# Nanobody replacements against an AraC family transcriptional regulator

The site on this AraC family transcriptional regulator, from the Bacteroidota/Chlorobiota group, sets exposed leucines among aspartates and arginines along a helix, with a strand beside them. A binder has to cover the hydrophobic side chains while accommodating charges of both signs. All structures and binding changes here come from computation, not from measurement.

Target sequence: MNIRIKNMVCDRCLLTVSRIFDELKINLSSLKLGEAVTDRETIPNSIFNKLKSKLSESGFEIIEDKNEVLVNSLKLELMKLARSEASPETRQKLSEHITKKFNRDYNSLAAIFSEMEMTTIGKYFIAQKVEYVKELLEYGELTLSEIAYRLGYSSVSHLSSQFKQLTGITPSAYKISPKTTRQPLDKV

Starting nanobody (VHH): QVQLVESGGGLVQAGGSLRLSCAASGNISSLHRMGWYRQTPGSQRELVATIEYTAYNYAGNTNYVDSVKGRFTISGDNAKNTVYLQMSSLKPEDTAVYYCNLLNVDRREGRLLKYWGQGTQVTVSS

In silico complex, binder last:
Amino acid sequence: MNIRIKNMVCDRCLLTVSRIFDELKINLSSLKLGEAVTDRETIPNSIFNKLKSKLSESGFEIIEDKNEVLVNSLKLELMKLARSEASPETRQKLSEHITKKFNRDYNSLAAIFSEMEMTTIGKYFIAQKVEYVKELLEYGELTLSEIAYRLGYSSVSHLSSQFKQLTGITPSAYKISPKTTRQPLDKV
Amino acid sequence: QVQLVESGGGLVQAGGSLRLSCAASGNISSLHRMGWYRQTPGSQRELVATIEYTAYNYAGNTNYVDSVKGRFTISGDNAKNTVYLQMSSLKPEDTAVYYCNLLNVDRREGRLLKYWGQGTQVTVSS
Repeated sequence: MNIRIKNMVCDRCLLTVSRIFDELKINLSSLKLGEAVTDRETIPNSIFNKLKSKLSESGFEIIEDKNEVLVNSLKLELMKLARSEASPETRQKLSEHITKKFNRDYNSLAAIFSEMEMTTIGKYFIAQKVEYVKELLEYGELTLSEIAYRLGYSSVSHLSSQFKQLTGITPSAYKISPKTTRQPLDKV
Repeated sequence: QVQLVESGGGLVQAGGSLRLSCAASGNISSLHRMGWYRQTPGSQRELVATIEYTAYNYAGNTNYVDSVKGRFTISGDNAKNTVYLQMSSLKPEDTAVYYCNLLNVDRREGRLLKYWGQGTQVTVSS
């Protein structure tokens, strides 16, 4: 049985969701961000309702609407791309990747995304890149130049401008005094 | 790519104690869960105890099956990627093969990967 799960967007979510399935004695053949695959084709309704309830207690939600499933899949792909060394540098390259990955017209996908999320695919993608920059700054292993290069920024100035636009401070200021204002990936 | 090496099993009299160890090696994520399952012939593997590793230590996120609460304690050693199961007040019903388990978070692929040890026999005589 393939189960699609909303708000399952962080690495720690994998462990939390796994524990919930274990508590209900539901064996998984696969667990990925946003998707759990069970060993069995069916789950008794009473167990499935307990699963929904326990997931909800941890802020997760089983997705049944087709457009919501699609939007959740878009969000997960955009988060993956934002963290990738092959991250698209332009809206054209982002559009091409999304069209190829989902095998659907980009304008159609963008319309559904904007309707449901009240933001654009492009804005969401940039927000995910900035969240990843925060993470890299907190680790302290990379220079701003190395971060800019890795994430496809044209310069440190480009990275700094975009980061400041979204967070209100420069990456250098953030690195010296990291904030606890970093948001969960599902809230960006 | 990940190996789990169990030790500490054996024969013990009822009321006795044993300490199981599981050392994990290889490509281990900063986010993972380790624990112990047990199995008797003809049964499915049963959860015994688990502990989660967060970015800096084995935090207090432990879980126990009801039948071992108060008798078994799971703990971890960050420096060695090793977890321990301290078993006290052992009963004949605790006789089983004990398997170490690792749930490893693959951050690149956003996946949970599952690994098992080879198992160690625990036998509790009356």

Residues are numbered sequentially along each chain, without an antibody numbering scheme. Each trial makes a replacement in the current lead, the best design so far.

## Trial 1: T54Y

Relative to the starting design, T54Y is predicted to leave complex formation essentially unaffected. Thr54 in CDR2 only grazes target Arg12, whereas tyrosine lies against it and hydrogen bonds to target Arg19. The added contacts bring no evident benefit, and threonine stays.

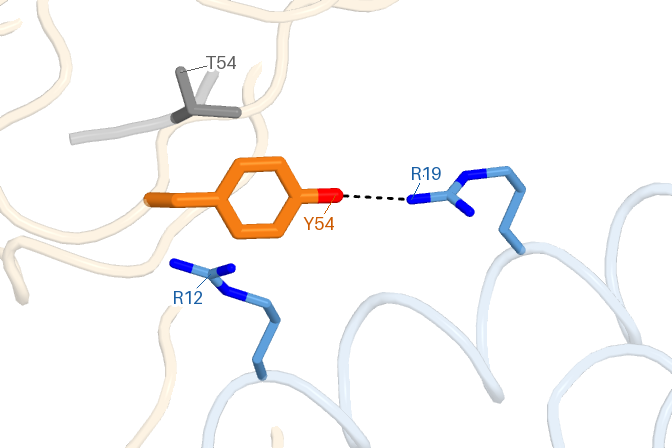
T54Y beside target Arg12 and Arg19, with the old side chain in gray, the new one in orange and target residues in blue. In every panel, a dashed line is a polar contact in that particular model; the text goes by what most predictions agree on, which may be fewer bonds.

## Trial 2: V105Y

With V105Y, predicted affinity for the target drops sharply. Val105 in CDR3 nestles against target Asp11, Leu14 and Leu15, but the tyrosine variant cannot be placed reliably on the target. The ring is plausibly too large for this spot, so valine is retained.

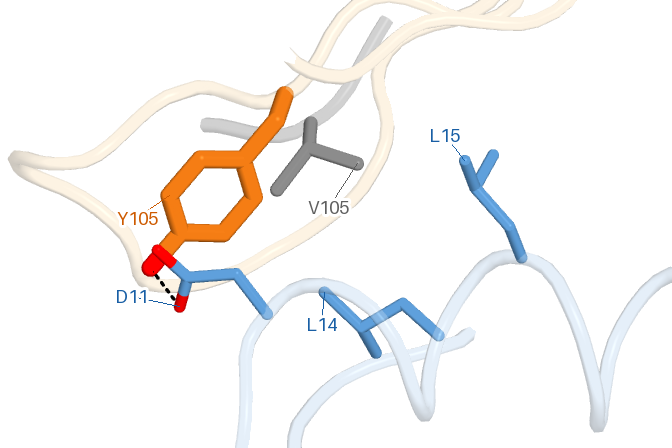
V105Y with target Asp11, Leu14 and Leu15.

## Trial 3: L31I

The short version for L31I: likely no change in modelled binding. The binder's Leu31, in CDR1, rests on target Asp11 and Arg12, and isoleucine does the same. Rearranging the same hydrocarbon bulk seems to matter little, and leucine stays.

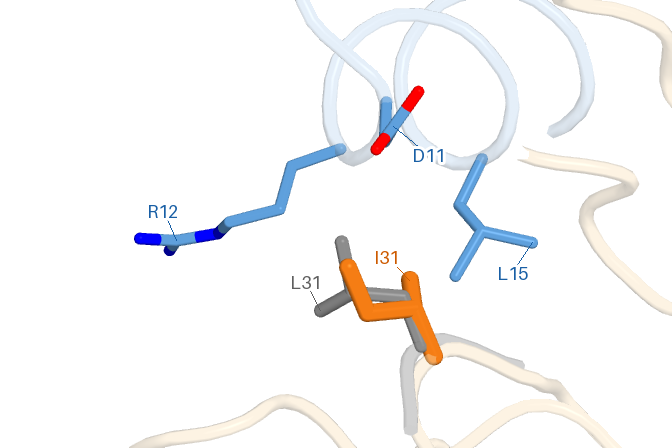
L31I with target Asp11, Arg12 and Leu15.

## Trial 4: R111V

Compared with the current lead, R111V seems to leave predicted complex formation unaffected. Arg111 in CDR3 lies against target Lys32, as does valine. Its neighbors Gly110 and Leu112 pair with the backbone of target Leu33 and Leu31, respectively, so this stretch may rely more on its main chain than on the arginine's charge. Arg111 is kept.

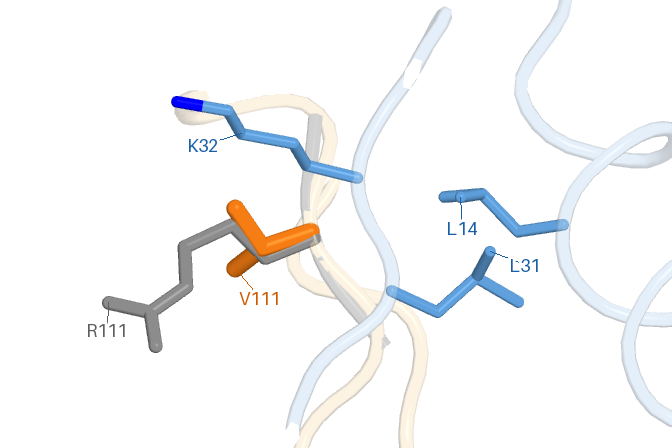
R111V with target Leu14, Leu31 and Lys32.

## Trial 5: L31R

In the event of L31R, affinity is expected to decrease. Arginine keeps the leucine's contacts with target Asp11 and Arg12 and adds a salt bridge to Asp11, but it also brings positive charge close to Arg12. That repulsion may outweigh the new ion pair, and the replacement is dropped.

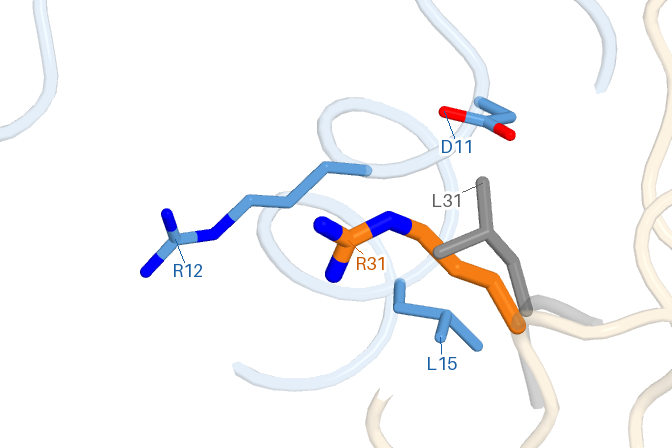
L31R with target Asp11, Arg12 and Leu15.

## Trial 6: R107S

The prediction for R107S, in short: likely better binding. Arg107 in CDR3 leans on target Asp11 and forms a salt bridge with it, while serine offers a hydrogen bond instead. A short hydroxyl side chain may engage the carboxylate at less cost than a long, flexible arginine that must be held in place. R107S is carried forward.

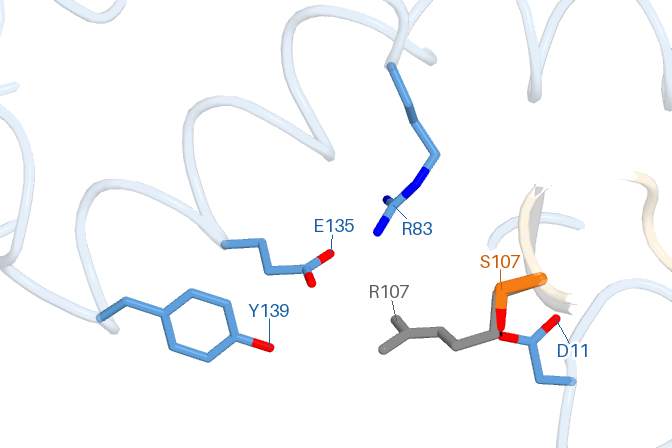
R107S with target Asp11, Arg83, Glu135 and Tyr139.

## Trial 7: R111W

Relative to the current lead, R111W is predicted to disfavor complex formation. Tryptophan keeps the contact with target Lys32 and extends to target Leu31, and binder Glu109 gains a salt bridge to target Lys80. These gains do not explain the decline. Arg111 remains.

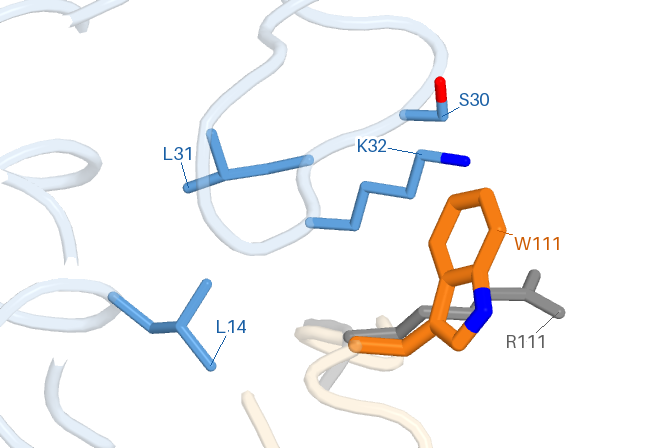
R111W with target Leu14, Ser30, Leu31 and Lys32.

## Trial 8: R33E

With R33E, computed affinity stays about where it is. Arg33 in CDR1 touches target Leu15 and Arg19, hydrogen bonds to target Ser18 and the Leu15 backbone, and forms a salt bridge with target Asp22. Glutamate keeps only the packing against Leu15, which binder Leu103 now joins. Relief from the like charge of Arg19 may offset the lost bonds. Arg33 stays.

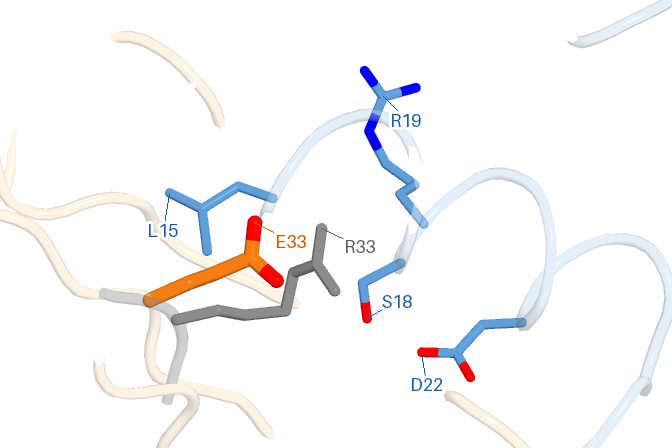
R33E with target Leu15, Ser18, Arg19 and Asp22.

## Trial 9: V105E

The short version for V105E: far worse predicted binding. Valine covers target Asp11, Leu14 and Leu15, whereas glutamate yields no trustworthy bound arrangement. A carboxylate would presumably be poorly solvated against the leucines and repelled by the aspartate. The current lead is unchanged.

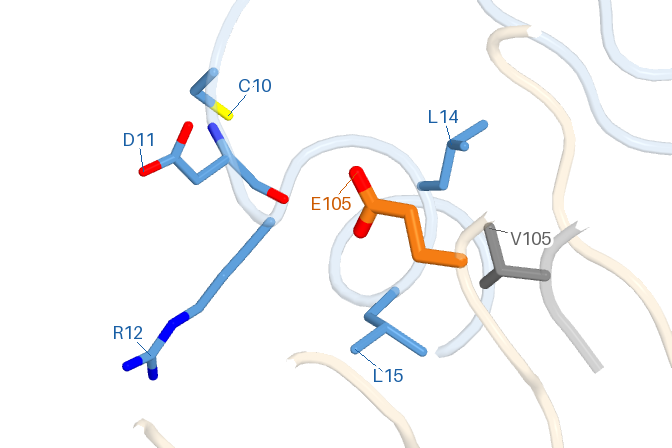
V105E with target Cys10, Asp11, Arg12, Leu14 and Leu15.

## Trial 10: L103A

Against the current lead, L103A is predicted to favor complex formation. Leu103 in CDR3 only brushes target Leu15 and Ser18, and alanine only brushes Leu15.

The gains appear elsewhere. Framework residues Tyr37 and Asn63 now meet target Asp22 and Arg19, respectively, binder Leu112 reaches target Leu15, and binder Arg33 no longer holds its charge close to Arg19. Removing bulk may let the surrounding surface settle onto the helix. The current lead becomes L103A+R107S.

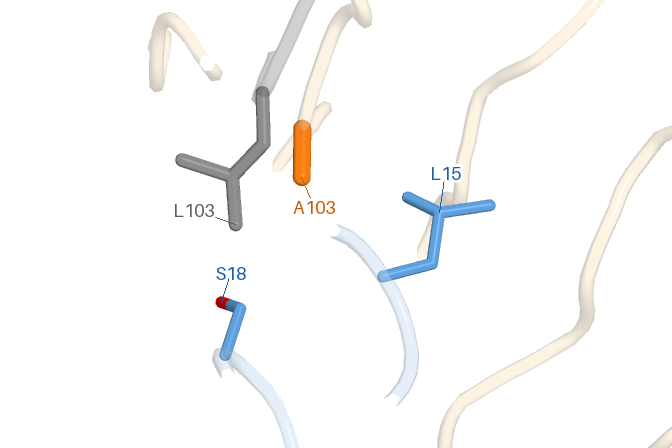
L103A with target Leu15 and Ser18.

## Trial 11: E52D

In the event of E52D, affinity is expected to stay put. In the current lead, Glu52 of CDR2 rests on target Leu15, while aspartate instead forms a salt bridge with target Arg19. Binder Arg33 gains packing against Leu15, but it loses its bonds to target Ser18 and Asp22 and again approaches the charge of Arg19. The changes appear to cancel, and Glu52 is kept.

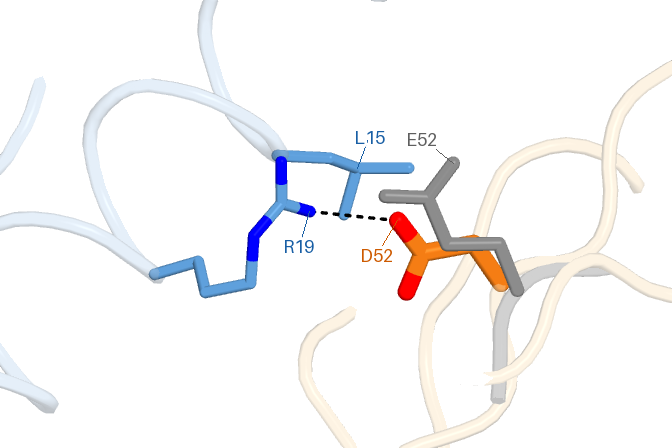
E52D with target Leu15 and Arg19.

## Trial 12: T54S

The prediction for T54S, in brief: likely no change. Threonine makes only glancing contact with target Arg12, and serine has no persistent contact with the target. The missing methyl group apparently contributes little. The replacement is not adopted.

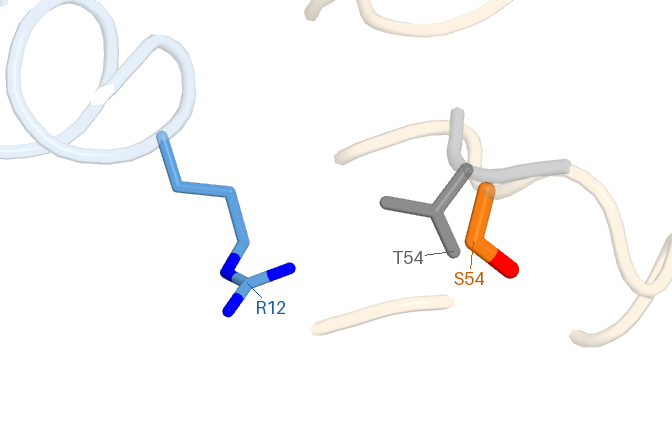
T54S with target Arg12.

## Trial 13: T54E

Relative to the current lead, T54E seems to leave modelled complex formation unaffected. Glutamate turns the marginal contact with target Arg12 into a salt bridge. Binder Arg33 gains contact with target Leu15 but nears the like charge of target Arg19, and binder Leu112 loses its packing against target Leu15 and Ser18. These costs may balance the gains, and Thr54 stays.

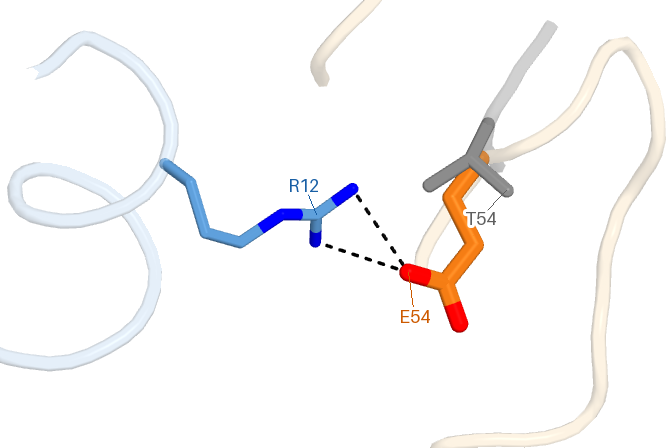
T54E with target Arg12.

## Trial 14: V105M

With V105M, affinity is predicted to decrease. Methionine still touches target Asp11 and Leu14 but gives up valine's contact with target Leu15, and binder Leu112 loses contact with target Ser18. Hydrophobicity alone seems insufficient here, and valine's compact, branched shape probably fits better. Val105 remains.

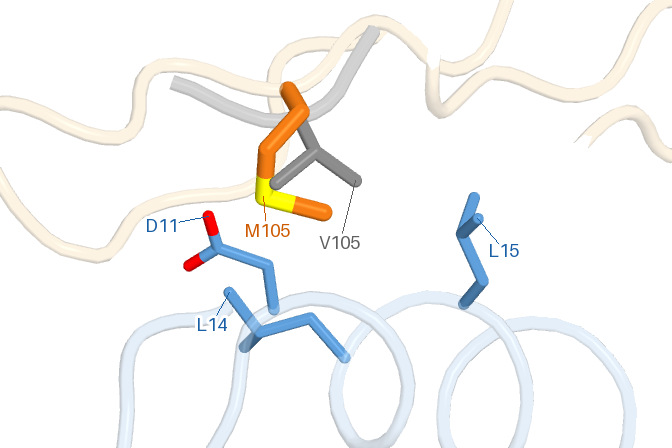
V105M with target Asp11, Leu14 and Leu15.

## Trial 15: L31T

The short version for L31T: likely better binding in the model. In the current lead, binder Leu31 sits against target Asp11 and Leu15, and threonine keeps both partners, so the contacts do not account for the gain. A smaller, partly polar side chain may suit this border between charged and hydrophobic surface. L31T is carried forward.

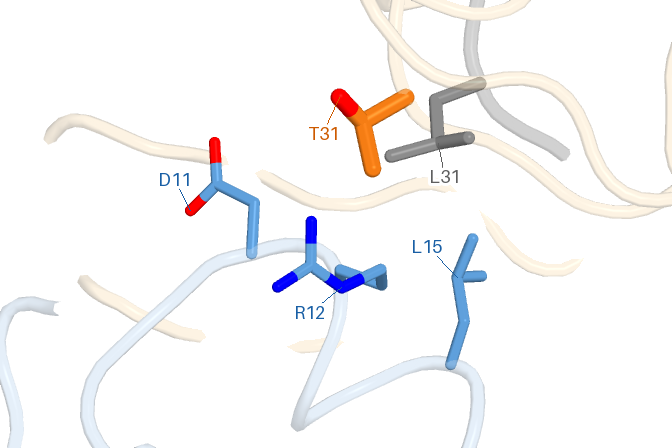
L31T with target Asp11, Arg12 and Leu15.

## The final design: L31T+L103A+R107S

The best design overall is L31T+L103A+R107S. It is predicted to bind far better than the starting nanobody, and its interface is modelled with confidence.

Final sequence: QVQLVESGGGLVQAGGSLRLSCAASGNISSTHRMGWYRQTPGSQRELVATIEYTAYNYAGNTNYVDSVKGRFTISGDNAKNTVYLQMSSLKPEDTAVYYCNLANVDSREGRLLKYWGQGTQVTVSS

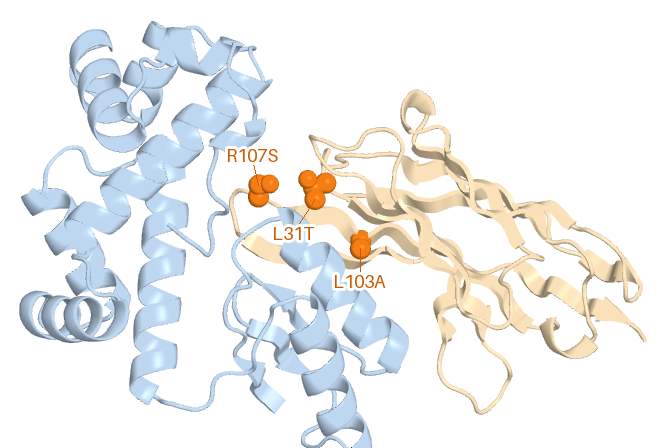
The whole final complex, with the target in pale blue, the binder in pale orange and the side chains that differ from the start as orange spheres.

## What this target wants from a binder

The predictions favor a closely fitted hydrophobic center, with binder Val105 and Leu112 covering target Leu14 and Leu15, and binder Gly110 and Leu112 pairing with the target's backbone. Around it they favor small side chains on the binder: threonine at 31, alanine at 103, and serine at 107 to hydrogen bond with target Asp11.

Polar contacts complete the modelled interface. Binder Arg33, Tyr37 and Lys114 engage target Asp22, binder Glu52 and Asn63 meet target Arg19, and binder Gln44 and Glu46 reach target Lys25. Of these positions only 33 and 52 are tested, and each tolerates the replacement tried. Binder position 54 accepts small, aromatic and acidic side chains without clear gain.

On the binder, the predictions disfavor aromatic, acidic or longer side chains at 105, arginine at 31 near target Arg12, and tryptophan at 111. An added salt bridge does not by itself improve predicted binding here, and every replacement that does improve it makes a side chain smaller.